Interviewer: Arginine is the residue that stands out at this site, recurring along a stretch of strand and loop in an M48 family metallopeptidase from Bilophila wadsworthia. The binder is a nanobody, numbered sequentially along its chain rather than by an antibody scheme.

The target sequence is: MRRQKKFLASDEKIGQSVVTGRSQLIQLRVDSDDPETVHKQLFLWYKTQIQKHIAYRLAELCPRIPWLAAVPTWRVRTMRRRWGSCTGSGVITLNTHLIKAPPQCLDYVLLHEIAHLQEHNHSQRYYAVLERLLPNWKAVRRELEAWSPLVLN

The starting nanobody is: QVQLVESGGGLVQAGGSLRLSCAASGNLFDALEMGWYRQTPGSQRELVATILVEDGRFAGNTNYVDSVKGRFTISGDNAKNTVYLQMSSLKPEDTAVYYCNLDELGDDDSGDIDYWGQGTQVTVSS

How do the two fit together?

Designer: The structures and binding effects are all predictions, and they may be mistaken. The nanobody's CDR1 and CDR2 lie against the target's strand residues R75, R77, T87 and V91 and the loop residue S89. CDR3 reaches a target loop carrying M79, R81 and R82. Each mutant is compared with the parent sequence, meaning the best design up to that point.

Interviewer: What does G106E do in the nanobody's CDR3?

Designer: It underperforms in silico. G106 only grazes the target's R82, and the glutamate mutant has no reliable pose from which to read new contacts. An acid near arginine sounds attractive, but glycine can adopt backbone angles that other residues find costly, and the loop may need that freedom.

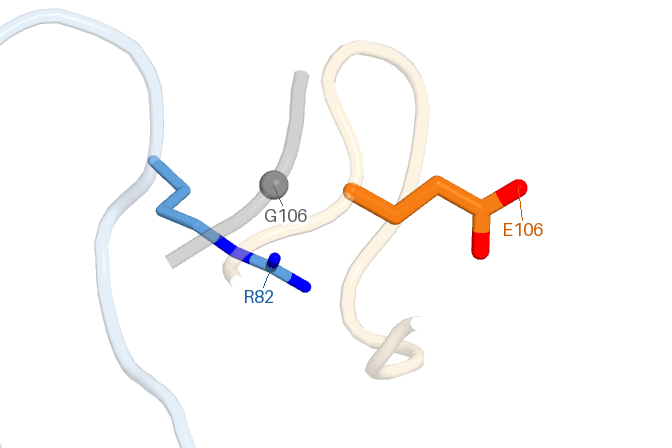
The G106E mutation near the target's R82, with the old side chain in gray, the new one in orange and target residues in blue. Each close-up shows one of several predicted models, with close polar atoms joined by dashes; the text counts only contacts that most of the models share.

Interviewer: What about L32D, in CDR1?

Designer: Predicted affinity decreases sharply. L32 rests against the target's T87 while its backbone hydrogen bonds to R75, and with aspartate the complex cannot be placed with confidence. Despite the arginines nearby, this spot seems to need leucine's nonpolar bulk, which a short, charged side chain cannot supply.

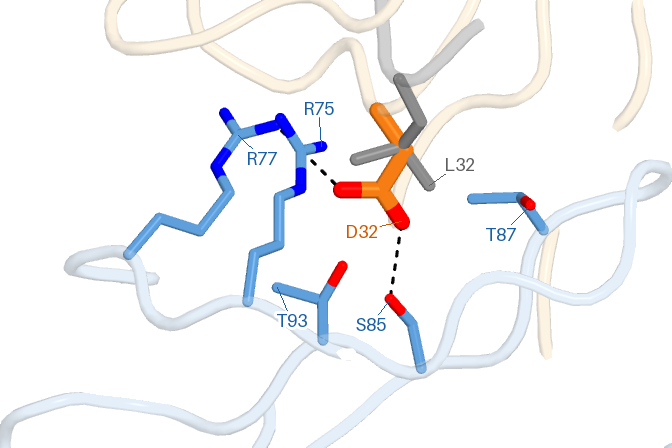
L32D beside the target's R75, R77, S85, T87 and T93.

Interviewer: How does F29Y, also in CDR1, fare?

Designer: The modelled interface deteriorates. F29 makes only glancing contact with the target's R77, and the tyrosine mutant yields no trustworthy pose. The contacts don't explain why an added hydroxyl should matter, though it might disturb how CDR1 folds.

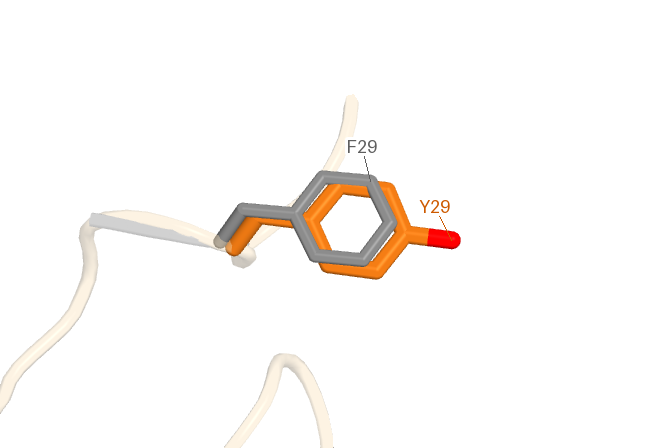
F29Y, with the mutant laid onto the parent's pose and no target residue close enough to be drawn.

Interviewer: And L32V?

Designer: This mutant underperforms badly in silico. Leucine's contacts with the target's T87 and R75 give way to an uncertain pose. Valine is nonpolar too, but it is shorter and branches next to the backbone, so it may fail to fill the same space. Hydrophobicity alone appears insufficient.

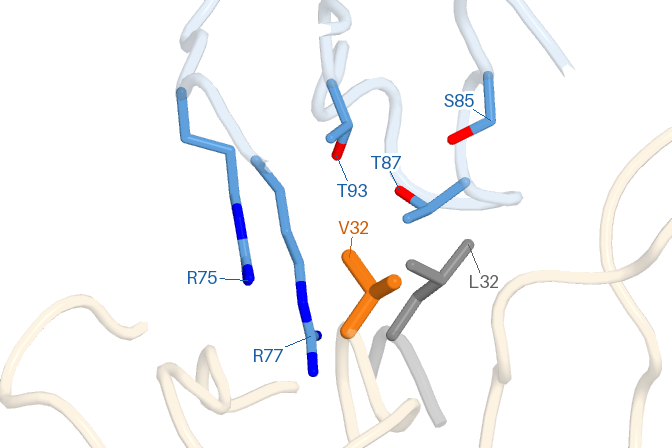
L32V with the target's R75, R77, S85, T87 and T93.

Interviewer: What happens with D103P, in CDR3?

Designer: Predicted affinity decreases. D103 hydrogen bonds to the backbone of the target's G88, and no dependable pose emerges with proline. Proline has no polar side chain for such a bond and also restricts the loop's backbone, and either could be responsible.

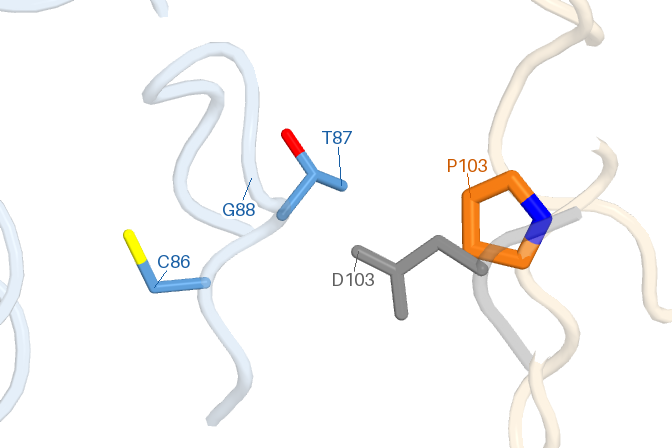
D103P next to the target's C86, T87 and G88.

Interviewer: What is the effect of E54N, in CDR2?

Designer: It underperforms the parent sequence in silico. E54 forms salt bridges with the target's R75 and R77, whereas the asparagine mutant has no clear placement. Asparagine is neutral and shorter, so it probably lacks both the charge and the reach to engage that pair of arginines.

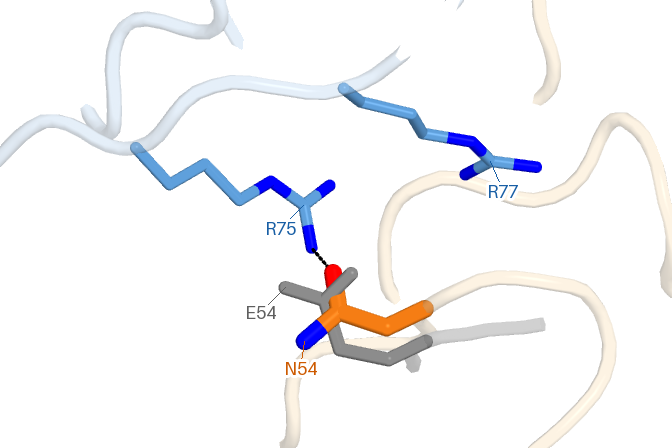
E54N facing the target's R75 and R77.

Interviewer: Where does D112E, in CDR3, leave things?

Designer: The modelled interface deteriorates. D112 makes a salt bridge with the target's R82, and with glutamate the pose becomes unreliable. The charge is unchanged, which suggests that the extra methylene puts the polar end in an awkward place.

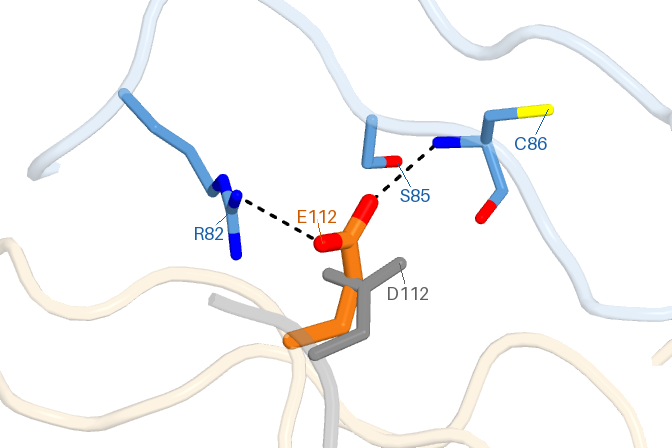
D112E among the target's R82, S85 and C86.

Interviewer: And its neighbor, with G111N?

Designer: Predicted affinity is essentially unchanged. Glycine and asparagine both just brush the target's R82. There seems to be room for a side chain here, but the amide finds nothing useful to do, and the parent sequence keeps its glycine.

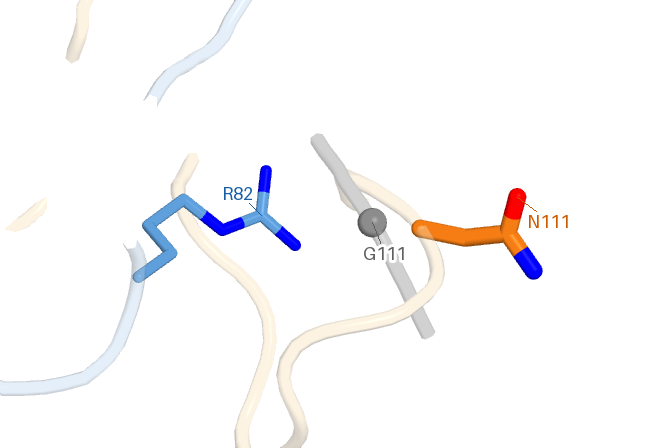
G111N near the target's R82.

Interviewer: What comes of T50H, in CDR2?

Designer: The modelled interface deteriorates severely. T50 sits against the target's S89, and the histidine mutant settles into no convincing pose. A plausible reading is that the space beside this target loop fits a small side chain and is crowded by an imidazole ring.

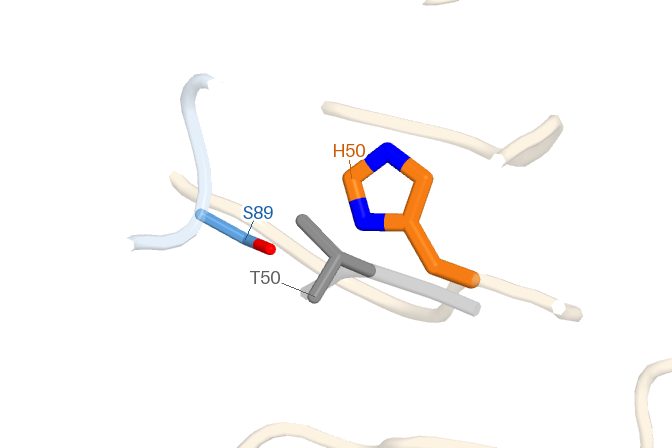
T50H beside the target's S89.

Interviewer: How about G111D?

Designer: It performs about level with the parent sequence in silico. Where glycine skims the target's R82, the aspartate mutant makes a hydrogen bond to it, though through the nanobody's backbone rather than as a salt bridge. An extra contact need not bring an overall gain, and this mutation is not kept.

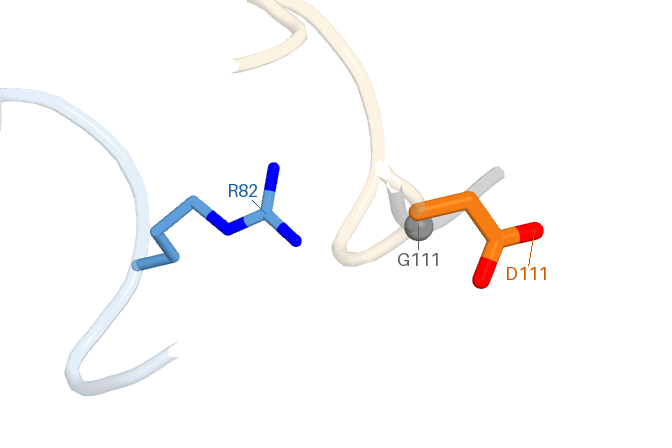
G111D alongside the target's R82.

Interviewer: What does D112G do?

Designer: Predicted affinity decreases. Glycine removes the side chain that pairs with the target's R82, and the resulting pose is too uncertain to interpret. Together with the glutamate result, this suggests that the position needs a polar group at about aspartate's reach.

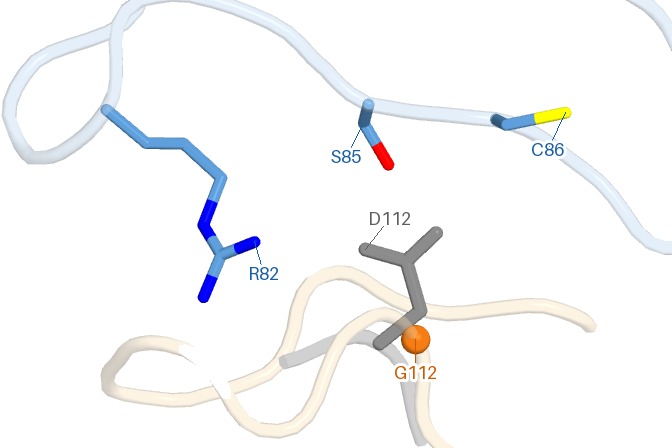
D112G with the target's R82, S85 and C86.

Interviewer: And D107M, in the same loop?

Designer: The mutant underperforms in silico. D107 forms a salt bridge with the target's R81, while methionine gives no firm pose. Its nonpolar chain cannot pair with a positively charged guanidinium group, so losing that interaction is the likely cause.

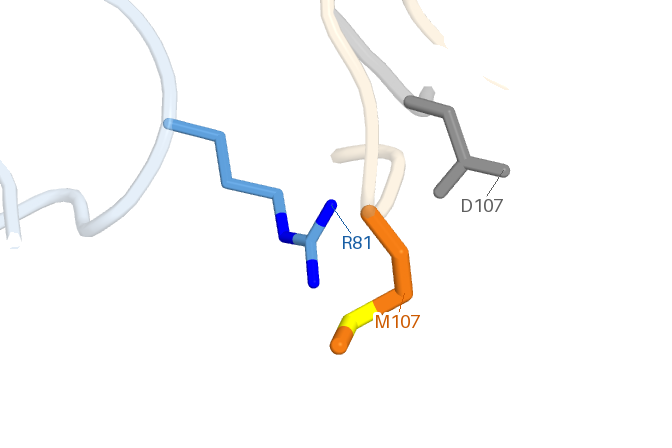
D107M near the target's R81.

Interviewer: Back in CDR1, what about E33L?

Designer: There is a large decrease in predicted affinity. E33 lies against the target's T87 and hydrogen bonds to T87 and S89, including the S89 backbone. The leucine mutant cannot be positioned reliably. Leucine could offer nonpolar contact, but it would leave those polar groups without their partner, which is probably the greater cost.

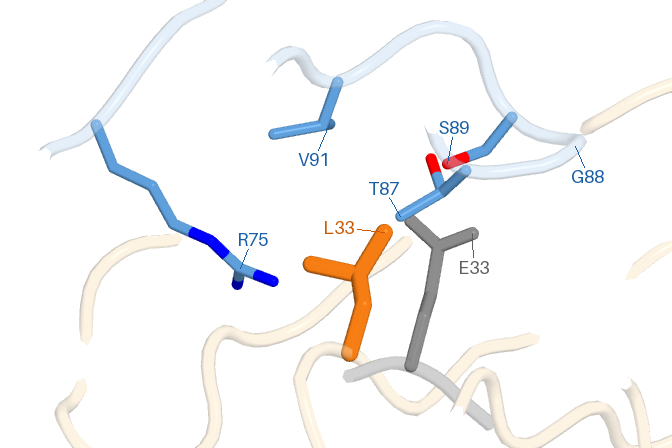
E33L amid the target's R75, T87, G88, S89 and V91.

Interviewer: How does L32F compare with the parent sequence?

Designer: The modelled interface deteriorates markedly. Again no credible pose replaces leucine's contacts with the target's T87 and R75. A charged residue, a smaller nonpolar one and a larger aromatic one all fare much worse here, so I infer a close fit to leucine's shape. Any of them could in principle make the backbone bond to R75, but the side chain may be what holds that backbone in place.

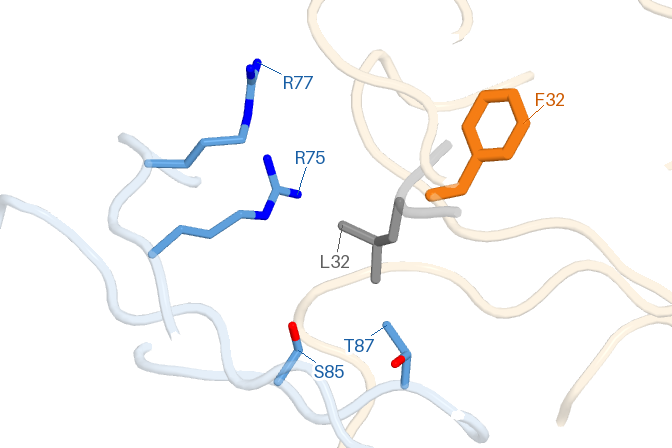
L32F against the target's R75, R77, S85 and T87.

Interviewer: What about A31G, next door?

Designer: In silico it makes little difference. Alanine and glycine both hydrogen bond to the target's R77 through the backbone, so the methyl group appears dispensable. With nothing gained, the parent sequence retains alanine.

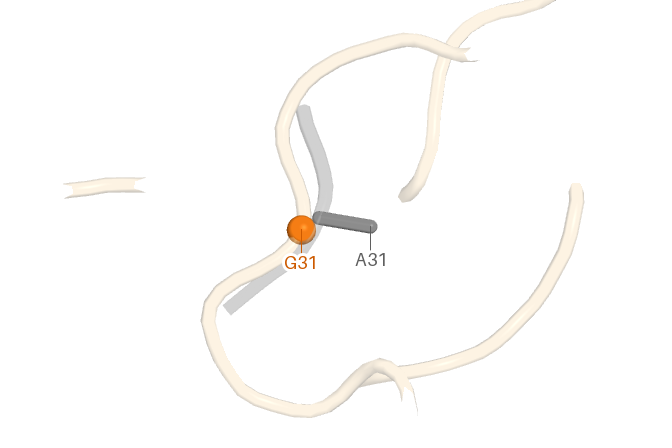
A31G, with no target residue close enough to be drawn.

Interviewer: What happens with L52W, in CDR2?

Designer: Predicted affinity increases. L52 lies against the target's R75 and V91, and tryptophan keeps both contacts while extending to T73. Its broad ring suits valine, threonine's methyl group and arginine's long side chain, so wider coverage of this patch probably accounts for the gain. Elsewhere, the nanobody's L32 now also nestles against R75, while E33 loses its bond to the backbone of the target's S89. L52W becomes part of the parent sequence.

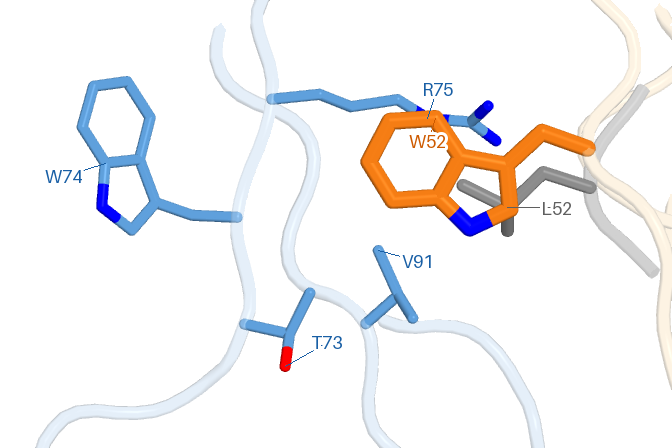
L52W by the target's T73, W74, R75 and V91.

Interviewer: On that background, what does D112N do?

Designer: It outperforms the parent sequence in silico. The salt bridge to the target's R82 becomes a hydrogen bond, and asparagine adds another to the backbone of the target's C86. The salt bridge from the nanobody's D107 to R81, seen in the starting design, also shows up again.

Asparagine has aspartate's length, but its amide can donate hydrogen bonds as well as accept them. With the longer glutamate and with glycine both underperforming, reach and hydrogen bonding seem to matter more than charge, although those two were assessed without W52. D112N is carried forward.

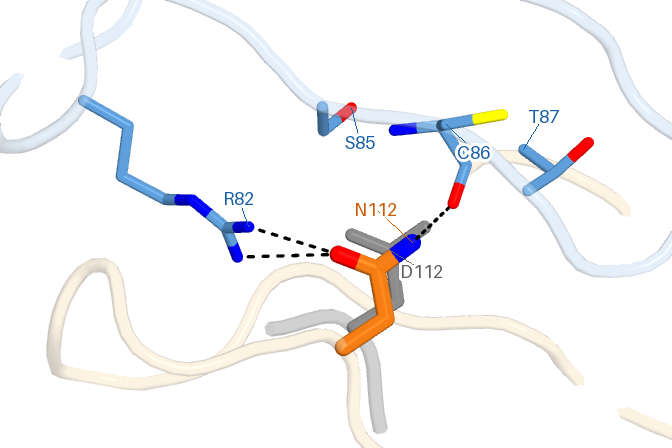
D112N among the target's R82, S85, C86 and T87.

Interviewer: And D114N, also in CDR3?

Designer: The modelled interface improves. Neither aspartate nor asparagine makes a persistent contact with the target, so the contacts offer no explanation. Removing a charge from this acidic loop might help it settle, but that is conjecture. The mutation joins the parent sequence.

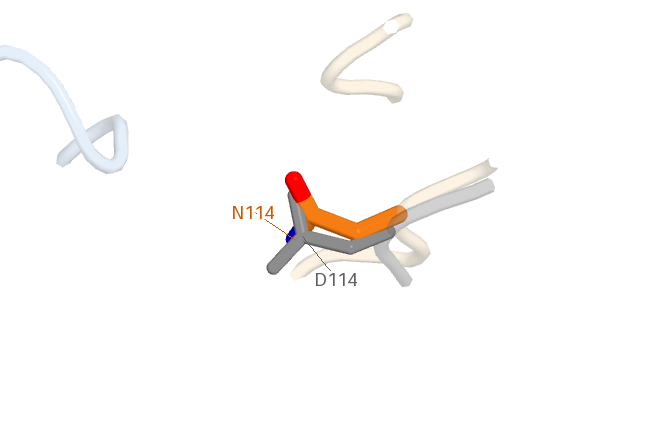
D114N, with no target residue near enough to be drawn.

Interviewer: Which design comes out best overall?

Designer: The one combining L52W, D112N and D114N. It outperforms the starting nanobody by a wide margin in silico, though confidence in its predicted interface is only moderate.

Its sequence is: QVQLVESGGGLVQAGGSLRLSCAASGNLFDALEMGWYRQTPGSQRELVATIWVEDGRFAGNTNYVDSVKGRFTISGDNAKNTVYLQMSSLKPEDTAVYYCNLDELGDDDSGNINYWGQGTQVTVSS

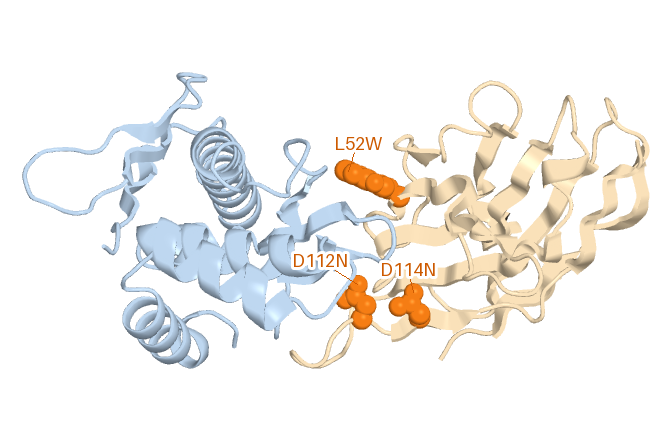
The whole final complex, with the target in pale blue, the nanobody in pale orange and side chains that differ from the start as orange spheres.

Interviewer: So what does this target want from a binder?

Designer: Along the target's strands, the predictions favor well-fitted nonpolar side chains next to specific polar ones. In the nanobody, that means leucine at 32 against R75 and T87, and tryptophan at 52 across T73, R75 and V91. It also means glutamate at 33 for hydrogen bonds to T87 and S89, and at 54 for salt bridges to R75 and R77. Backbone bonds from positions 31, 32 and 53 hold those same arginines, and a small residue is preferred at 50, beside the target's S89.

In CDR3, they favor aspartate at 103 for the target's G88 backbone, aspartate at 107 for R81, and asparagine at 112 for R82 and the C86 backbone. The nanobody's L105 lies against M79 and R82, though no mutant probes it. Asparagine is preferred at 114 for unclear reasons, while 31 and 111 tolerate the changes tried.

The predictions argue against reshaping L32, enlarging T50, replacing E33 or D107 with nonpolar residues, or swapping E54 for a short neutral one. F29 and G106 are also best left alone, despite their faint contacts. Above all, the target's arginines are no reason to add acid everywhere: in these models, negative charge pays off only where the side chain also fits and reaches a partner.